The target is the DinB-like domain-containing protein from Arachidicoccus sp. BS20, and the binder is a 71-residue minibinder.

Target sequence: MMPRPQQNEYPPYFERYISLVEGESIAEVISKYNDEQLNYVDALPNDKANFAYAENKWTVKEAVQHISDTERVFAYRILAMSRGEMQTLTGFDQNIYAQNSNVLRRSFDDVKEEFKAVRYATNILLRSLSEEQLLRVGNVADYKVSAKAFAFNIYGHFIHHQHILKEKYSL

Starting binder sequence: QKLTPAERRALYDSIRPRAKAKFEAYQRRRRRSGSPPSSAELEAFAQGLTPDEELVLMIIYLGGDYEDFLQ

In silico complex, binder last:
Amino acid sequence: MMPRPQQNEYPPYFERYISLVEGESIAEVISKYNDEQLNYVDALPNDKANFAYAENKWTVKEAVQHISDTERVFAYRILAMSRGEMQTLTGFDQNIYAQNSNVLRRSFDDVKEEFKAVRYATNILLRSLSEEQLLRVGNVADYKVSAKAFAFNIYGHFIHHQHILKEKYSL
Amino acid sequence: QKLTPAERRALYDSIRPRAKAKFEAYQRRRRRSGSPPSSAELEAFAQGLTPDEELVLMIIYLGGDYEDFLQ
């Protein structure tokens, strides 16, 4: 059985996401969370799409777009590491991405459809990887992170935002 | 008393260029010495950061959540 990411595979900051994820392998994580997470997004009410719980906070639609953007970036890092990329991977600034997403001009159904498509592609990639590929460590700037840590981070980052949507947005 | 979200936003904007400059200076020193990235050296660098500075770097580079800063 392949173990979950060890603390030396990621910066301590990622513990806030990875610790939210139950399961000892990415296959177990997908089995436990994927359908629940897809259903949660699908069930978000369309009439709340432009709701924000306070001034200067993301709307629901912006939060879902952020989840998708982040997953695309983490999946790219996993892909690059699994393919043997030796170059340092760049960072991304989520506020710049949100400002340039055009999400406010998109329907919430379209944003939900993007999330489903992104997650579908993510899971195909994750299921295709060997244990050796998941253990590969890449450099994001100077931070060393394993592909397996990013894989758990995808699911944990969703759980983190799901908690915020439930607690702050009452959804 | 804790800062408001607006005060936290202003703090983020003030910290971001300084934290980024500190990190880039560390990266330049590492590159000039010919050293590859090292977790031990990065941990040593991080010990010189405030918790807010470290969180800002996570947001900029690793995909940390800006909302975590605003709480």

Structures and outcomes alike were computed, by predicting each complex and scoring its interface, and none were measured.

The first mutant was L62→Y. Binder L62, on helix 3, sat in a mostly greasy patch of the target made by P11, F14, V140 and Y143, and its backbone hydrogen-bonded to target R77. Predicted affinity was far lower, and the starting design stayed the current lead. The model no longer placed the complex reliably, so there were no new contacts to read. Tyrosine is bulkier than leucine and carries a polar hydroxyl, which probably suited this patch poorly.

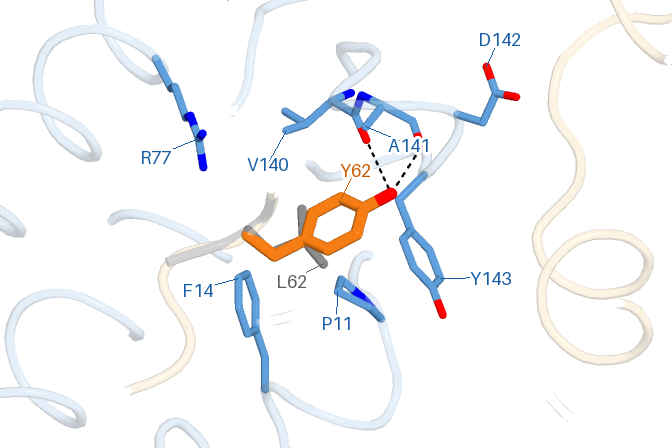
L62→Y on the binder, with the old side chain in gray, the new one in orange and target residues P11, F14, R77, V140, A141, D142 and Y143 in blue. Dashes in these pictures mark polar contacts in a single prediction; the text counts only contacts that most of the models share.

Next came I60→L, also on helix 3. I60 held a backbone-to-backbone hydrogen bond with target F92. The mutant was expected to be a stronger binder and became the current lead. L60 kept the bond to F92 and added side-chain contact with target D93. Elsewhere, binder Y61 reached target G91, while binder R9 lost its hydrogen bond to the backbone of target N56. Leucine is as greasy as isoleucine but differently shaped, which may be what let it reach D93.

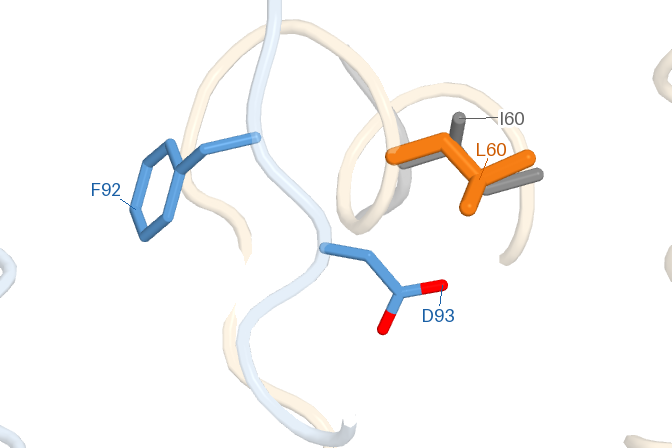
I60→L on the binder, beside target residues F92 and D93.

The next mutant combined S39→T + M58→A. S39, on helix 2, made only marginal contact with target K144; M58, on helix 3, lay against target Y13 and Y143. The calculation favored the pair, and both changes were carried forward. T39 was as peripheral as the serine had been. A58 kept Y13 but gave up Y143, which binder Y61 now touched instead of G91; binder P5 also lost its contact with target K57. The smaller alanine may have made room for Y61, though the two changes were not tested apart.

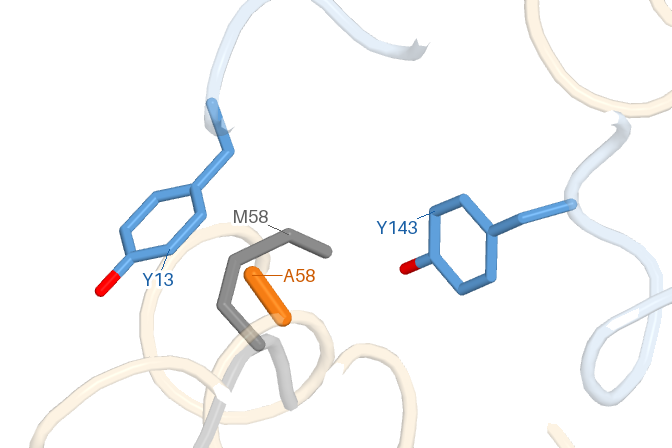
M58→A on the binder, beside target residues Y13 and Y143.

E67→D followed, at the start of the binder's short helix 4. E67 formed a salt bridge with target K57. The model saw practically no difference, and E67 was kept. D67 made the same salt bridge, and L62 picked up contact with target Y13. Both side chains are acidic, so the charge pairing with lysine probably survived the loss of length.

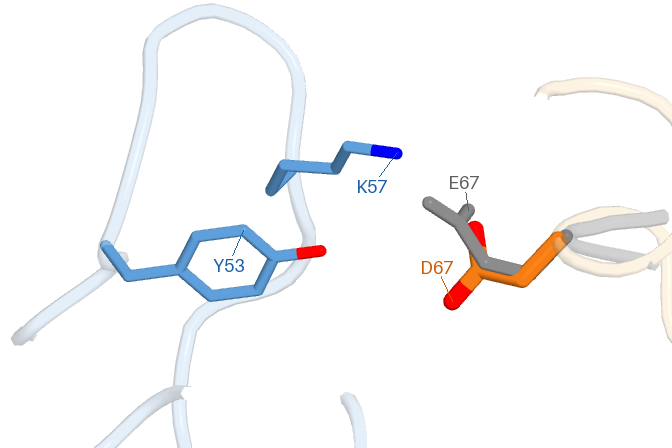
E67→D on the binder, beside target residues Y53 and K57.

One position along, the change was D68→L. D68 hydrogen-bonded to target Y13, Y17 and H160 and formed a salt bridge with target R16. The mutant was much less likely to bind, by the model, and D68 stayed. L68 merely lay against R16. Its neighbor D65 gained contact with H160 but lost hydrogen bonds to target Y17, H66 and H157. Leucine has neither the charge nor the polar atoms to replace what the aspartate did, a likely reason for the drop.

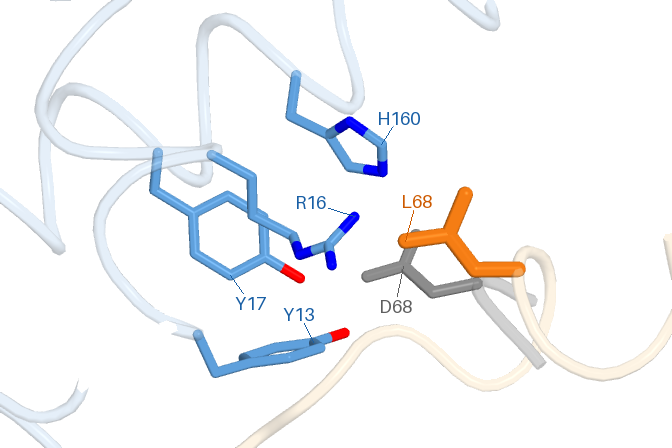
D68→L on the binder, beside target residues Y13, R16, Y17 and H160.

P37→V was a change in the loop between helices 1 and 2, where P37 rested against target N139 and D142. The predicted effect was close to nil, and P37 was retained. V37 kept both contacts and added target K144. One compact, nonpolar side chain seems to have stood in for another.

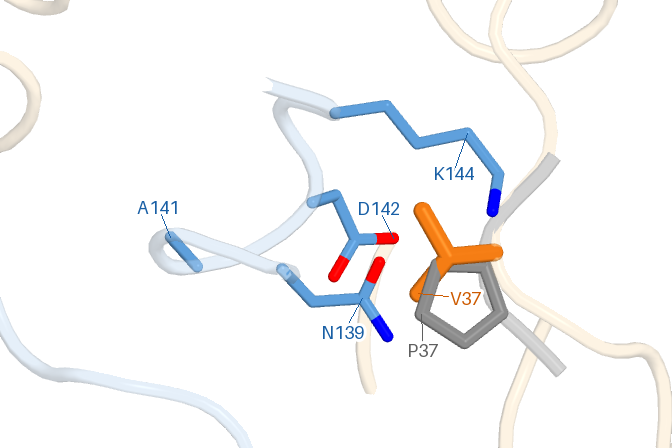
P37→V on the binder, beside target residues N139, A141, D142 and K144.

Then G64→I, in the loop between helices 3 and 4. G64 had no side chain to offer; its backbone hydrogen-bonded to target Q94. Predicted affinity was higher, and I64 joined the current lead. The backbone bond remained, and the new side chain lay against target Y13, F14, R16 and Y17. Binder E54 also gained a hydrogen bond to Y13. In exchange, F23 lost contact with Y143, L55 lost contact with Y13, and D65 lost its backbone bond to Y13. The likely gain was greasy surface set among aromatic rings.

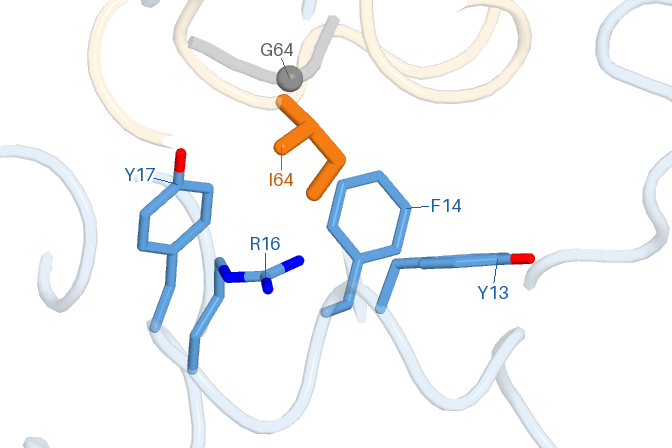
G64→I on the binder, beside target residues Y13, F14, R16 and Y17.

Position 37 was changed again, this time P37→Q, with the proline still touching target N139 and D142. This mutant was expected to be a weaker binder, and the proline stayed. Q37 kept D142 but lost N139. Nearby, binder Q27 lost its hydrogen bond to D142, and R30 lost side-chain packing there. A longer, polar side chain may have disturbed the neighbors that met D142.

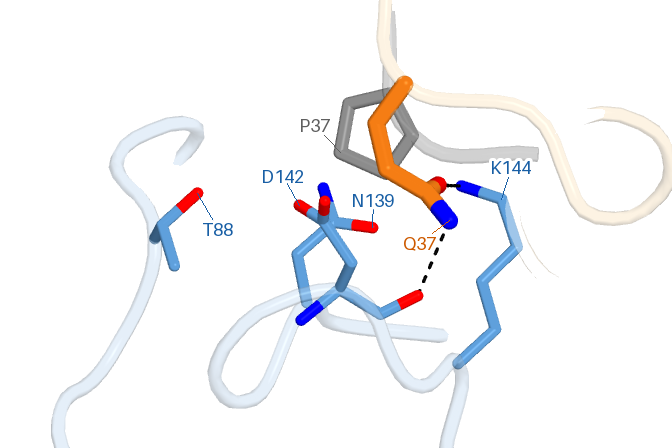
P37→Q on the binder, beside target residues T88, N139, D142 and K144.

The next mutant joined L57→M + L62→N, both on helix 3. L57 had marginal contact with target Y143, while L62 still filled the patch of P11, F14, V140 and Y143, with its backbone bonded to R77. The calculation strongly disfavored the pair, and neither change was kept. Again the complex had no dependable placement. L62 had much more contact to lose, and asparagine is polar where the patch is greasy, so it is the likelier cause, but the pair was never separated.

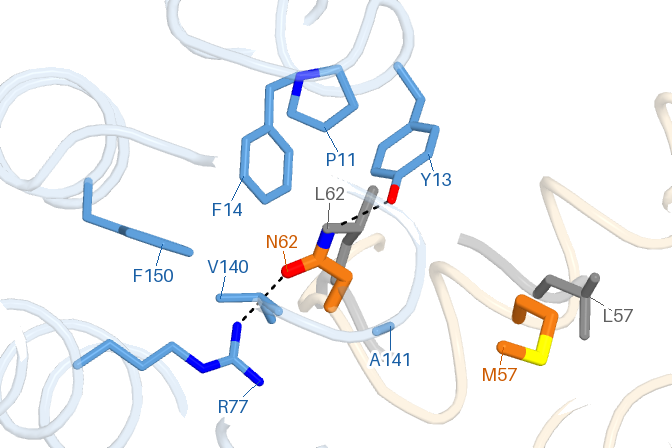
L62→N and L57→M on the binder, beside target residues P11, Y13, F14, R77, V140, A141 and F150.

Three changes came together in A46→E + E54→Q + D68→L. A46, on helix 2, had no steady contact with the target. E54, on helix 3, hydrogen-bonded to target Y13 and lay against it. D68 held its salt bridge with R16 and a hydrogen bond to Y17. The predicted effect was positive, and all three were carried forward. E46 now hydrogen-bonded to Y13, Q54 kept only its packing there, and L68 lay against R16. L62 gained contact with Y13, while I64 lost R16. E46 may have made up for the bond E54 gave up. D68→L had cost a great deal alone in an earlier lead without I64; whether I64 or the companion changes made it acceptable is not resolved.

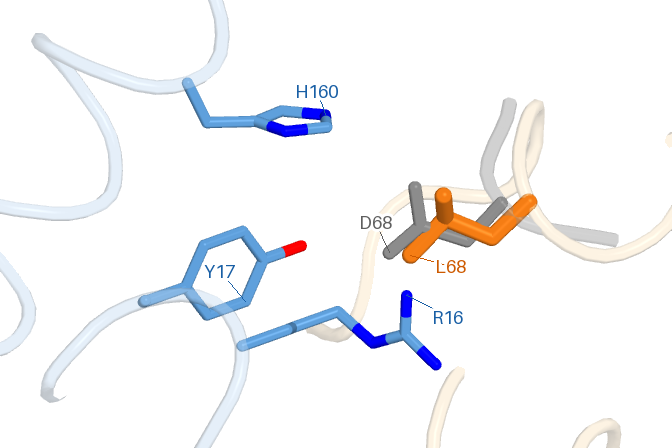
D68→L on the binder, beside target residues R16, Y17 and H160.

L70→F was near the binder's C-terminus, where L70 had slight contact with target K57. The mutant was about as likely to bind as the current lead, by the model, and L70 stayed. F70 had no steady contact at all. With so little interface here to begin with, the side chain probably mattered little.

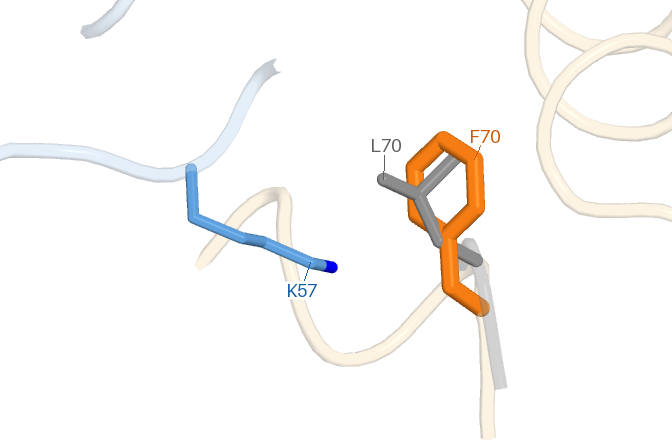
L70→F on the binder, beside target residue K57.

Another triple followed: P37→L + I59→N + L68→T. P37 touched target N139 and D142, I59 on helix 3 grazed F92 and Q94, and L68 lay against R16. Predicted affinity was far lower, and all three changes were dropped. L37 kept its contacts and added a backbone bond to K144; N59 still grazed the same residues; T68 hydrogen-bonded to R16 and touched H160. Meanwhile Y26 lost its hydrogen bond to D142, and R30 its packing there. The direct contacts do not explain so large a drop, and no single change can be blamed.

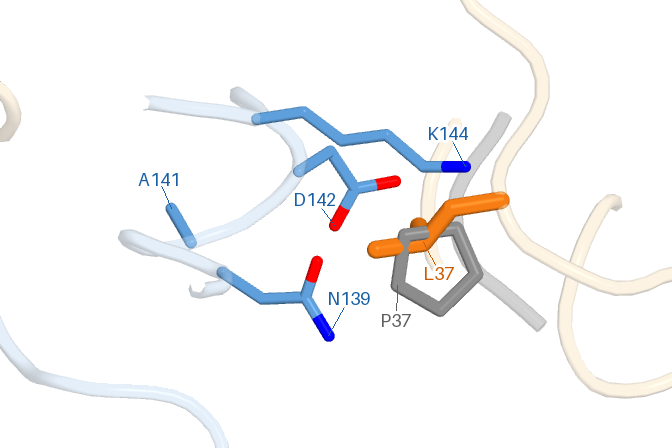
P37→L on the binder, beside target residues N139, A141, D142 and K144.

E67→K reversed a charge on helix 4. In the current lead, E67 hydrogen-bonded to target H160. The mutant was expected to be a weaker binder, and the glutamate stayed. K67 lost H160, hydrogen-bonded through its side chain to the backbone of target N56, and lay against W58. The acid had paired with target K57 in earlier leads, so a positive charge in this neighborhood was probably unwelcome.

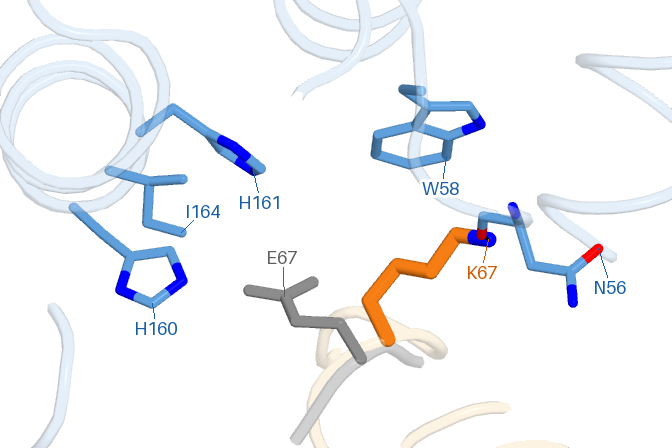
E67→K on the binder, beside target residues N56, W58, H160, H161 and I164.

E46→D + I64→P came next. E46 hydrogen-bonded to target Y13; I64 lay against Y13, F14 and Y17, with its backbone bonded to Q94. The calculation strongly disfavored this mutant, and both original residues stayed. D46 had no steady contact. P64 kept the backbone bond but lost F14, while F23 lost D142 and Y61 lost Y143. Less greasy contact at 64 may have contributed, but the shares of the two changes are unknown.

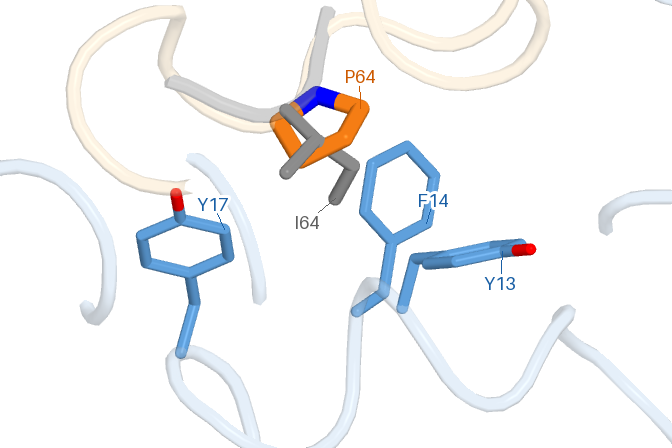
I64→P on the binder, beside target residues Y13, F14 and Y17.

L60→P returned to helix 3, where L60 held the backbone-to-backbone bond with target F92. The predicted effect was strongly negative, and L60 stayed. The model gave no trustworthy placement. Proline has no backbone N–H and fits poorly inside a helix, so it probably upset the helix itself.

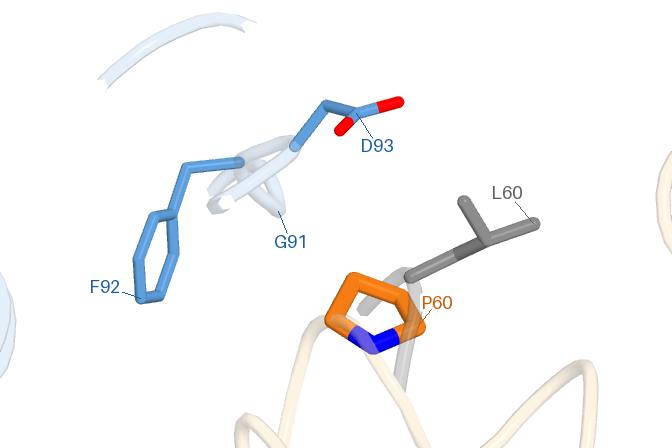
L60→P on the binder, laid onto the earlier design's pose, beside target residues G91, F92 and D93.

F23→N was on helix 1, where F23 lay against target A141 and D142. The mutant was much less likely to bind, by the model, and F23 was kept. N23 only grazed A141. Q27 shifted its hydrogen bond from D142 to the backbone of A141, Y26 lost its bond to D142, and R30 lost packing there, although binder F45 gained contact with D142. Losing a large aromatic surface probably weakened this corner.

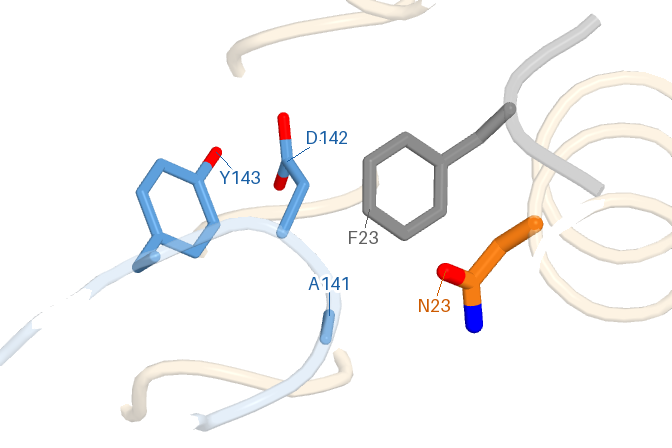
F23→N on the binder, beside target residues A141, D142 and Y143.

E46→V + L68→F paired two positions already seen: E46 hydrogen-bonded to target Y13, and L68 lay against R16. Predicted affinity was essentially unchanged, and the current lead stood. V46 had no steady contact, while F68 touched R16, Y17 and H160. Y26 lost its bond to D142, Y61 lost Y143 and L62 lost Y13. The wider aromatic contact may have offset these losses.

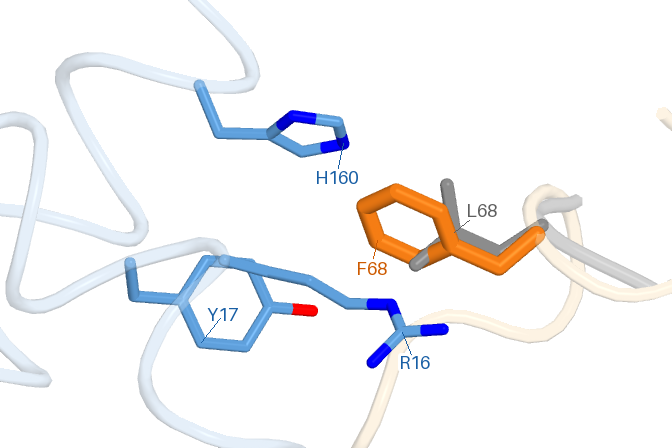
L68→F on the binder, beside target residues R16, Y17 and H160.

The best design therefore carried S39→T, A46→E, E54→Q, M58→A, I60→L, G64→I and D68→L, and was predicted to be a far stronger binder than the start.

Final binder sequence: QKLTPAERRALYDSIRPRAKAKFEAYQRRRRRSGSPPSTAELEAFEQGLTPDEQLVLAILYLGIDYELFLQ

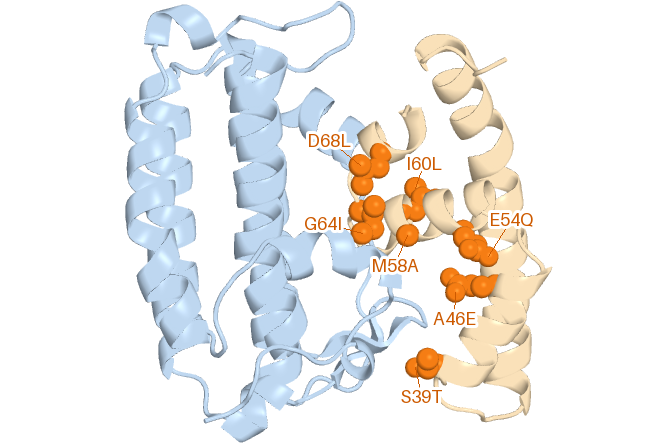
The whole final complex, with the target in pale blue, the binder in pale orange and the side chains that differ from the start as orange spheres.

For this target, the predictions favor a greasy core on helix 3 and the loop after it. Position 62 wants leucine against P11, F14, V140 and Y143; tyrosine failed there, as did asparagine in a pair. Position 64 favors isoleucine among Y13, F14 and Y17 over glycine, and probably over proline. Position 60 favors leucine, and proline should be avoided.

On helix 1, position 23 wants a large aromatic against A141 and D142, not asparagine. Around it, Y26, Q27 and R30 met the acidic D142, and R16 paired with D93. These four were never changed, nor was D65, which hydrogen-bonded to Y17, H66, H157 and H161, so their value is inferred from contacts alone.

Position 67 favors an acid, glutamate or aspartate, over lysine. Position 37 accepts proline or valine but not glutamine; leucine was tried only in a poor triple. Position 68 depends on context: leucine hurt alone early on, then was accepted alongside other changes, and phenylalanine with V46 did about as well. That pairing also hints that E46's bond to Y13 can be spared. Position 70 seems tolerant.